Fitting a nanobody to a bacterial cytochrome c

A surface made mostly of loops, with arginines set among prolines and aromatic rings, poses a mixed chemical problem. Proline offers a nonpolar ring but no backbone NH to donate a hydrogen bond, while arginine carries a charge that is costly to bury without a partner. Here the site belongs to a bacterial protein of the group "cytochrome c, mono- and diheme variants", and the binder is a nanobody.

The target, possibly one domain of the full protein: MKTLKRACTAAGLFTLAAGLALPLAGRAQERDPDDLIQRGRYLAQVASCNDCHTPGYFMSGGQVPETLWLTGDNFGWRGPWGTTYGSNLRLYLQNLSEEEWIRDARTLRRRPPMPWFNLNIMEEDDLRALYHYIRSLGEPGEPAPAYVPPDQEPATAYARFPSPPPGE

The starting nanobody: QVQLAESGGGLVQPGGSLRLSCSASGGTSGIFEMGWYRQAPGKQRELVASIFVYSPDTTNYADSVKGRFTISRDNVEKRVYLEMNNLKPEDTAVYYCNALTYYKAYWGQGTQVTVSS

Modelled complex:
């Protein structure tokens, strides 16, 4: 009586597993649109875009639905420069290419209180993320009110910047 | 205190040209924008042109003057020019130099520009 041992298993374990690696790791390198949108949403908040470009954002402690984000505000910012308004960023970016936006962001100047100098130094990848996020938002709505020069009174509510110290 | 010194106004025929100049002196710290406003009789003062002193390329123009007027500044800064070409009777006004800070707007005494045949 001879017992047959099976001894044919070593070659069968060299499986074709080399071809089954799913390329999920490549998504971040290919700039997944969802990653840009998530980054852009974060930046719109921490870079304070909502503070002036979203109606009621500042006074509500940020409790404004995203459906209203970045649509501009008719609440004015008044000082010696006149009265300025947070523009409708959805409308502003609607007609710009990504590269036009990056160029504008790098070089623009604005009247107070828009912190243009911070936008000028924002990293290019972050500017791309803001662009895609803002373009992903819904209907732009209407333009914010136009700039009002210093010697005219705005028709809207506004915050007034302080006077010089007493004795000047 | 900022003092603004204006020059270059006068009488000119339609289609003519003028060059206005304005220099700021004194405590000019904090000026971020300079420009020109004008006021015709019975009208509100209106912005004509402005330029940011920290940005080499940021200018603003009233629609009525685009393509005809050019604002510029020299390398010494705190001095601005308004080149006015193809002047029209509706450009007749007192022109005021203006300088803006976060705390105060400064105005020149005004210079008369009269465009008349």
């Amino acid at each position: 009586m001879k017992t047959l041992k099976r001894a044919c298993t070593a070659a069968g374990l060299f499986t074709l597993a080399a071809g089954l690696a799913l390329p999920l790791a490549g998504r971040a390198q290919e700039r997944d649109p969802d990653d840009l949108i998530q980054r852009g949403r974060y930046l719109a908040q921490v870079a304070s875009c909502n503070d002036c470009h979203t109606p009621g954002y500042f006074m509500s402690g940020g409790q404004v639905p995203e459906t209203l984000w970045l649509t501009g505000d008719n609440f004015g910012w008044r000082g010696p420069w006149g009265t300025t308004y947070g523009s409708n960023l959805r409308l502003y970016l609607q007609n710009l290419s990504e590269e036009e936006w990056i160029r504008d962001a790098r070089t623009l100047r604005r009247r107070p209180p828009m912190p243009w100098f911070n936008l000028n130094i924002m990293e290019e990848d972050d500017l791309r993320a803001l662009y895609h996020y803002i373009r992903s938002l819904g209907e732009p709505g209407e333009p914010a009110p136009a700039y009002v020069p210093p010697d005219q009174e705005p028709a809207t509510a506004y915050a007034r910047f302080p006077s010089p110290p007493p004795g000047e | 205190q900022v003092q603004l010194a204006e020059s270059g106004g006068g009488l000119v025929q339609p289609g003519g040209s003028l060059r206005l100049s304005c220099s700021a002196s004194g405590g000019t710290s904090g000026i971020f924008e300079m420009g020109w406003y004008r006021q015709a009789p019975g009208k509100q003062r209106e912005l004509v042109a402005s330029i940011f002193v920290y940005s080499p390329d940021t200018t603003n123009y009233a629609d009525s003057v685009k393509g005809r007027f050019t604002i510029s500044r020299d390398n010494v800064e705190k001095r601005v020019y308004l080149e006015m070409n193809n002047l029209k009777p509706e450009d007749t006004a007192v022109y005021y130099c203006n300088a803006l800070t976060y705390y105060k707007a400064y105005w020149g005494q005004g210079t008369q520009v009269t465009v008349s045949s």

Residues are numbered sequentially along each chain, not by an antibody scheme. Each mutant is built on and compared with the best design so far, called the parent. However reasonable they look, all structures and binding effects here are computed, not measured.

The predicted affinity of the F52D/T101I mutant, set against the starting nanobody, comes out behind. The substitutions trade an aromatic ring in CDR2 for a carboxylate and make a CDR3 position more hydrophobic. Neither design can be placed reliably on the target, so contacts cannot explain the drop, and the starting sequence stays the parent.

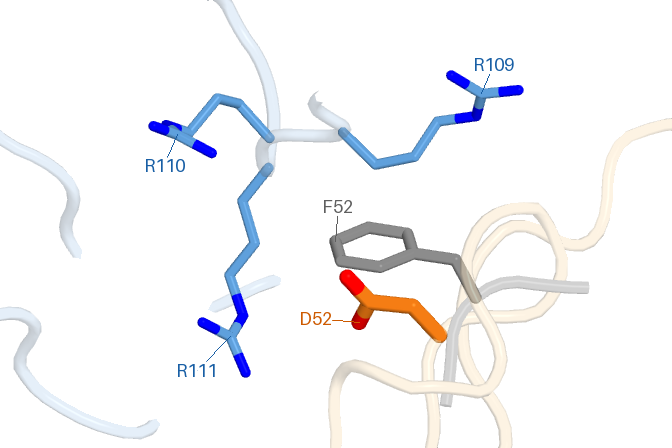
F52D is shown with target Arg109, Arg110 and Arg111, with the old side chain gray, the new one orange and the target's residues blue. In every panel, a dashed line is a polar contact in that particular model; a bond that most other predictions lack is treated as absent in the text.

F52S with Y54D is worth a look, because the pair impairs predicted binding. Both substitutions replace CDR2 aromatics with small polar side chains. Lost nonpolar surface may be the cost, but without a trustworthy pose before or after, neither position can be singled out. The parent is unchanged.

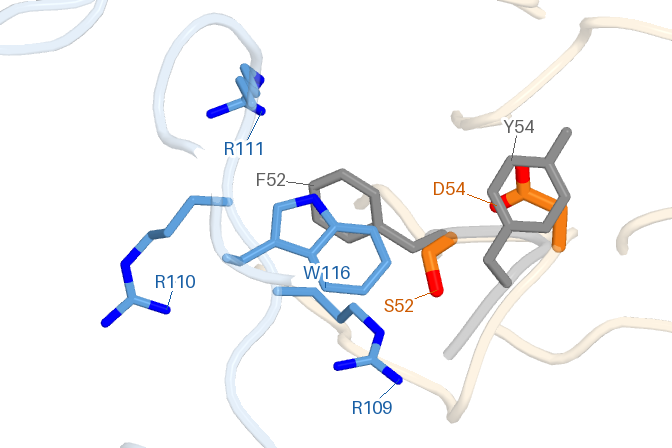
Y54D and F52S are shown with target Arg109, Arg110, Arg111 and Trp116.

Basically, S55R with Y103F pushes predicted binding upward. A well-defined complex now emerges, in which the backbone of binder Arg55 in CDR2 hydrogen-bonds to target Arg109, and binder Phe103 in CDR3 rests against target Pro164. An aromatic face is a natural partner for a proline ring, though tyrosine has one too, and the credit cannot be divided between the substitutions. This mutant becomes the parent.

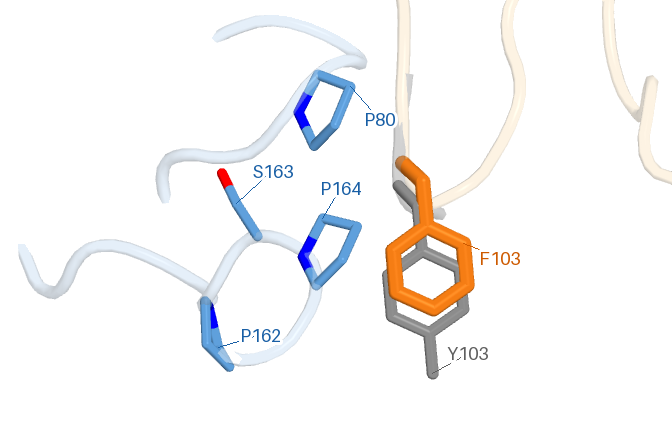
Y103F is shown with target Pro80, Pro162, Ser163 and Pro164.

Set against this parent, the L100W mutant comes out far behind in computed affinity. Binder Leu100 in CDR3 lies against target Trp81, and with tryptophan in its place the nanobody has no dependable binding mode. The indole is probably too bulky for a space that suits leucine, so Leu100 stays.

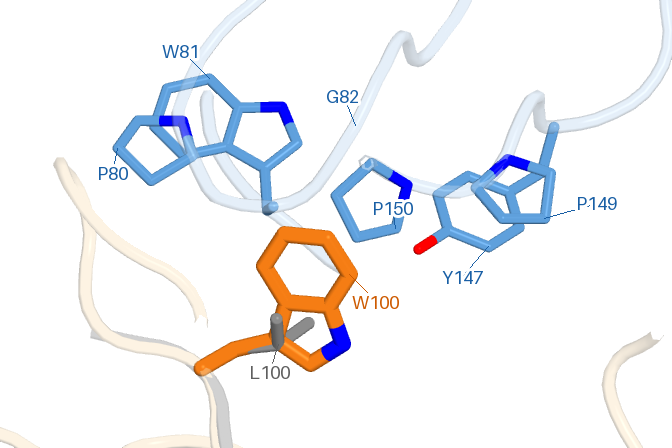
L100W is laid onto the parent's pose, among target Pro80, Trp81, Tyr147 and Pro150.

Y54D on its own deserves a look, because it improves modelled binding. Binder Tyr54 leans on target Trp116, whereas Asp54 forms a salt bridge with target Arg109. The charge pair seems to outweigh both the lost ring contact and the losses nearby: the backbone hydrogen bond from binder Arg55 to target Arg109, and the contact of binder Pro56 with target Thr107. The result casts suspicion on F52S in the earlier pair, although the parent there is different. Asp54 is carried forward.

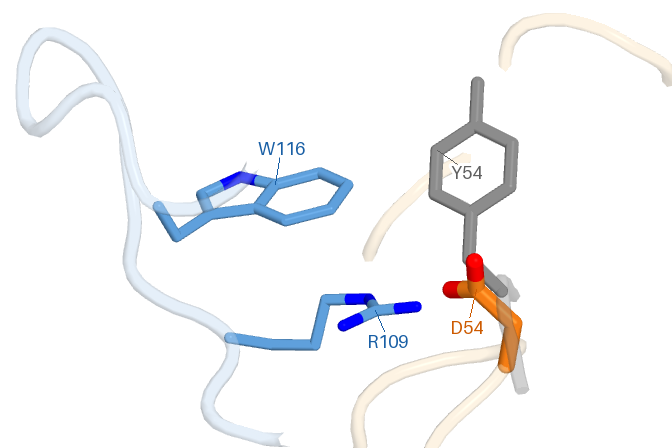
Y54D is shown with target Arg109 and Trp116.

Basically, F32Y with F52W drives expected binding steeply downward. In the parent, binder Phe32 in CDR1 covers target Arg111 and Pro112, while binder Phe52 lies along target Arg109, Arg110 and Arg111. The mutant cannot be positioned with confidence. Both new residues are still aromatic, which suggests that size or polarity matters at one position at least. Both phenylalanines are retained.

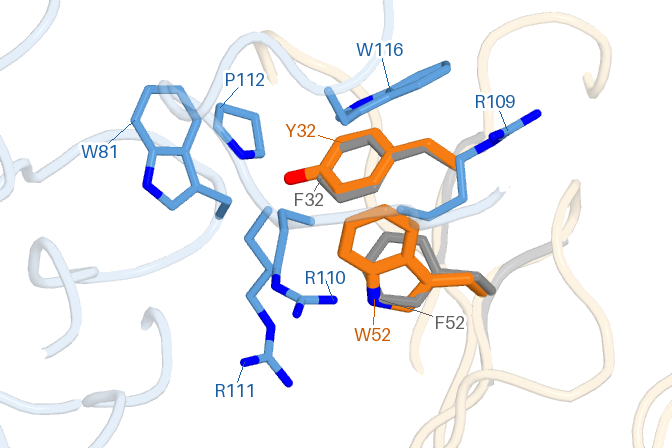
F52W and F32Y are laid onto the parent's pose, with target Trp81, Arg109 through Pro112, and Trp116.

The predicted affinity of the A105M mutant falls far behind the parent's. The methyl group of binder Ala105 in CDR3 sits against target Pro150, and methionine leaves the complex without a clear geometry. The chains probably approach too closely here to admit a long side chain, and the substitution is dropped.

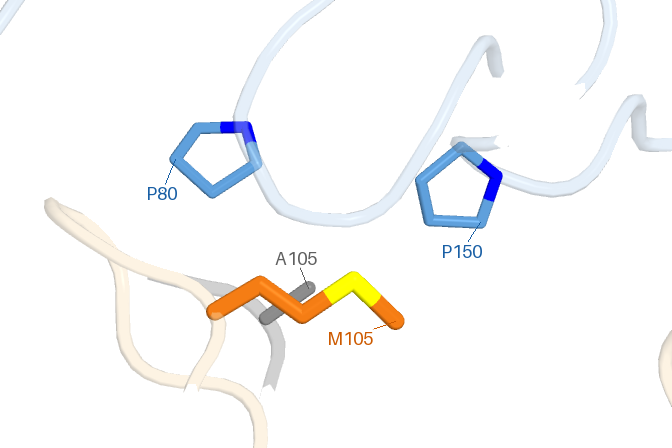
A105M is shown with target Pro80 and Pro150.

D54G with L100Q is worth noting, because it weakens computed binding. Binder Gly54 gives up the salt bridge and only grazes target Arg109. Binder Gln100 stays against target Trp81 and adds hydrogen bonds to that residue's backbone and to target Tyr147, while binder Pro56 regains target Thr107. These additions may fail to repay the lost charge pair or the cost of stripping water from an amide, but the pair cannot distinguish these causes. Neither substitution is kept.

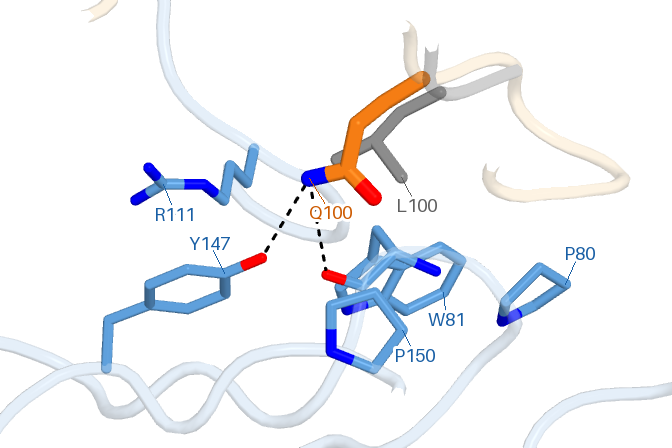
L100Q is shown with target Pro80, Trp81, Arg111, Tyr147 and Pro150.

In short, E33Y with F103N sends predicted binding sharply downward. Binder Glu33 in CDR1 lies against target Arg111 and forms a salt bridge with it, while binder Phe103 only brushes target Pro80 in this parent. No convincing pose survives. Removal of the charge pair is the likelier cause, though it is not tested alone, and the parent stands.

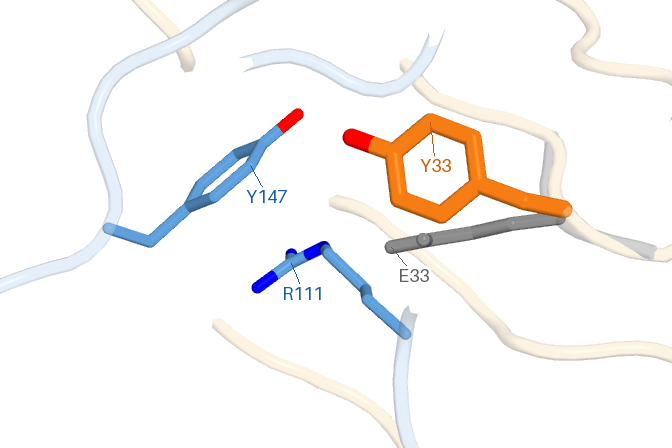
E33Y is laid onto the parent's pose, beside target Arg111 and Tyr147.

The modelled affinity of the S50R/L100Q mutant, set against the parent, comes out far behind. Binder Ser50 in CDR2 is just within reach of target Arg111, and binder Leu100 meets target Trp81, but the mutant's placement is uncertain. Gln100 allows a defined complex when paired with Gly54, so suspicion falls on Arg50, which would bring bulk and positive charge up to a target arginine. Both substitutions are discarded.

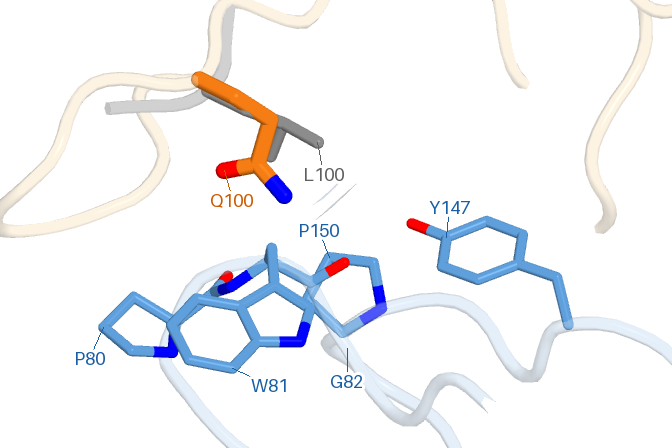
L100Q is laid onto the parent's pose, among target Pro80, Trp81, Gly82, Tyr147 and Pro150.

L100P merits a look, because it impairs expected binding. Where binder Leu100 presses on target Trp81, proline only skims that residue and target Pro80, and binder Ala105 loses target Pro150. The binder's framework gains contacts, Tyr37 hydrogen-bonding to target Tyr147 and meeting target Pro150, and Arg45 settling against target Asp151. These apparently do not make up for the looser CDR3 fit, so leucine is kept.

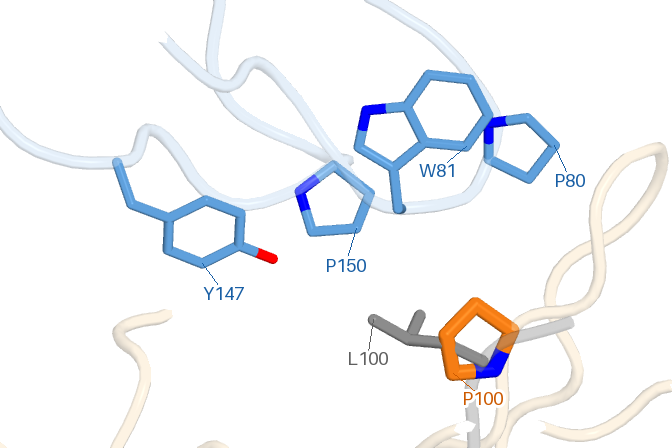
L100P is shown with target Pro80, Trp81, Tyr147 and Pro150.

Basically, T101G moves computed binding upward. Binder Thr101 makes only glancing contact with target Pro80, and Gly101 is similarly marginal near target Pro80 and Trp81. The gains are elsewhere, as binder Phe32 reaches target Trp81 and binder Leu100 reaches target Pro150. Removing a branched side chain and freeing the backbone may let these hydrophobic residues seat more closely. This mutant is the new parent.

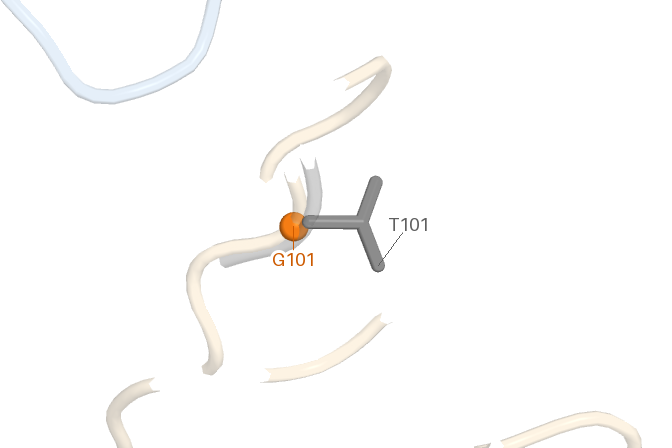
T101G is shown with no target residue close enough to be drawn.

In predicted affinity, the F52K mutant trails the parent by a wide margin. The ring of binder Phe52 lies across target Arg109 and Arg110, and with lysine there is no reliable complex. Lysine both removes a flat surface and brings positive charge toward the arginines, and either could account for the loss. Phe52 stays.

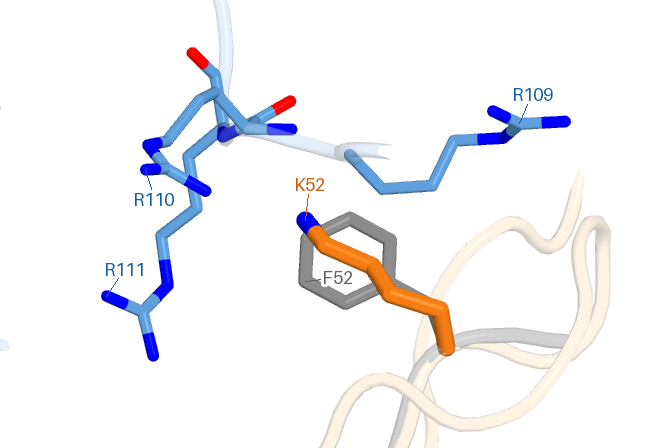
F52K is laid onto the parent's pose, with target Arg109, Arg110 and Arg111.

R55V is worth a look, because it weakens modelled binding. In this parent, binder Arg55 hydrogen-bonds to both the backbone and side chain of target Thr107 while lying against it and target Arg109. Valine keeps only the Arg109 contact, and binder Gln44 also parts from target Gln152. A short nonpolar side chain presumably lacks the reach and the donors that this position needs, so arginine is retained.

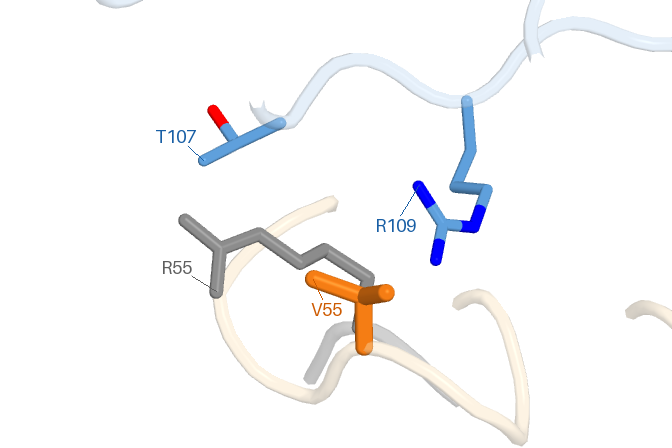
R55V is shown with target Thr107 and Arg109.

Put simply, K104S with A105S pushes predicted binding upward. Binder position 104 hardly meets target Pro80 as either lysine or serine. Binder Ser105 preserves alanine's contact with target Pro150 and adds a hydrogen bond to the backbone of target Pro80. Meanwhile, binder Arg55 loses its bond to the side chain of target Thr107 and comes near the like charge of target Arg109. The new hydroxyl is a plausible source of the gain, but shedding lysine's charge may also help. Both serines join the parent.

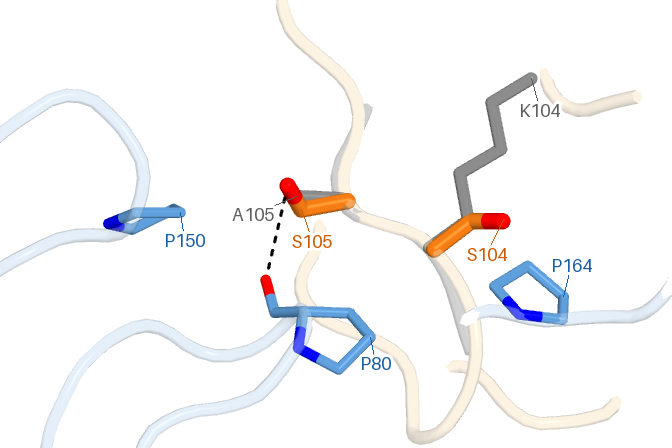
A105S and K104S are shown with target Pro80, Pro150 and Pro164.

The computed affinity of the Y102R mutant, set against the parent, comes out far behind. Binder Tyr102 in CDR3 rests on target Pro112, whereas arginine leaves that partner and scarcely reaches target Pro80 and Trp81. Binder Thr58 picks up target Arg109, and binder Gln44 loses target Gln152. The size of the drop suggests that the pairing of aromatic ring and proline matters, with the added charge a possible further cost. Tyr102 stays.

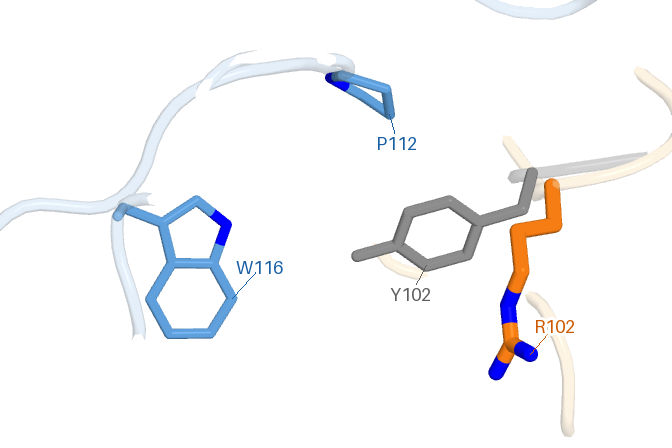
Y102R is shown with target Pro112 and Trp116.

G101R is worth noting, because it impairs predicted binding. Like glycine, binder Arg101 stays at the fringe of target Pro80 and Trp81, but binder Phe32 loses target Trp81 and Arg111, and binder Leu100 loses target Pro150. The contacts gained with glycine disappear, supporting the inference that a side chain here hinders the fit of other residues. Gly101 is kept.

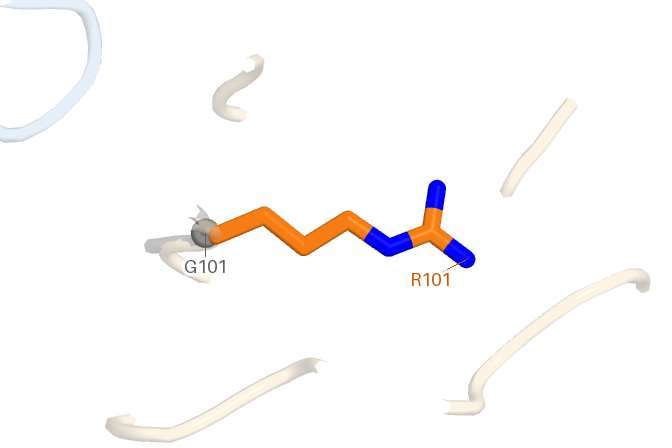
G101R is shown with no target residue near enough to be drawn.

Basically, D54E pushes expected binding downward. Binder Asp54 nestles against target Arg109 in a salt bridge, while Glu54 makes only faint contact with target Arg109 and Trp116. The charge is the same, so the extra methylene probably carries the carboxylate out of position. The parent keeps aspartate.

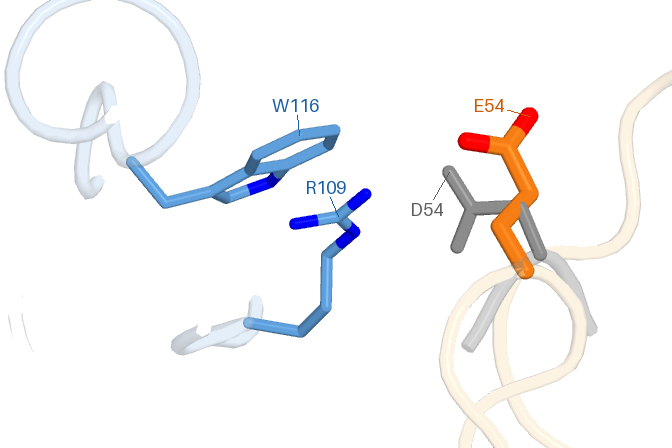
D54E is shown with target Arg109 and Trp116.

The best design overall carries Y54D, S55R, T101G, Y103F, K104S and A105S. It is predicted to bind far better than the starting nanobody, through a confidently modelled interface.

Its sequence: QVQLAESGGGLVQPGGSLRLSCSASGGTSGIFEMGWYRQAPGKQRELVASIFVDRPDTTNYADSVKGRFTISRDNVEKRVYLEMNNLKPEDTAVYYCNALGYFSSYWGQGTQVTVSS

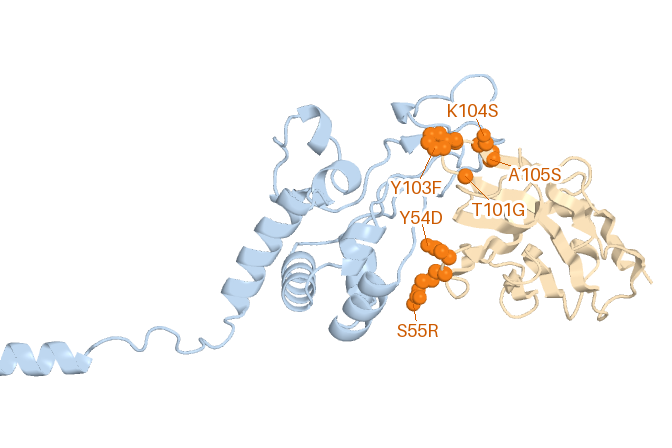
The whole final complex is shown with the target pale blue, the binder pale orange and the side chains that differ from the start as orange spheres.

Along the target's Arg109 to Pro112 stretch, the predictions favor a combination of acids and aromatic rings. Binder Asp54 pairs with target Arg109 and binder Glu33 with target Arg111, while binder Phe32, Phe52 and Tyr102 cover the arginines and the proline. Single substitutions support Asp54, Phe52 and Tyr102, whereas the case for Phe32 and Glu33 rests on contacts and double mutants. Positive charge is not ruled out, since binder Arg55, which has a hydrogen-bond partner in target Thr107, is preferred to valine.

Around target Pro80, Trp81 and Pro150, the predictions favor a close-fitting CDR3, with leucine at binder position 100, glycine at 101 and a small residue at 105, where serine can bond to the target backbone. Binder Phe103 meets target Pro164, though its contribution, like that of Ser104, is not isolated. The binder's framework residues Tyr37, Gln44, Arg45 and Trp107 line the target from Pro149 to Gln152, with a salt bridge from binder Arg45 to target Asp151, but their preferences are untested.

The changes to avoid, by these predictions, are extra bulk at binder positions 100, 101 and 105, proline at 100, a basic residue in place of the rings at 52 and 102, and even one added methylene in the acid at 54.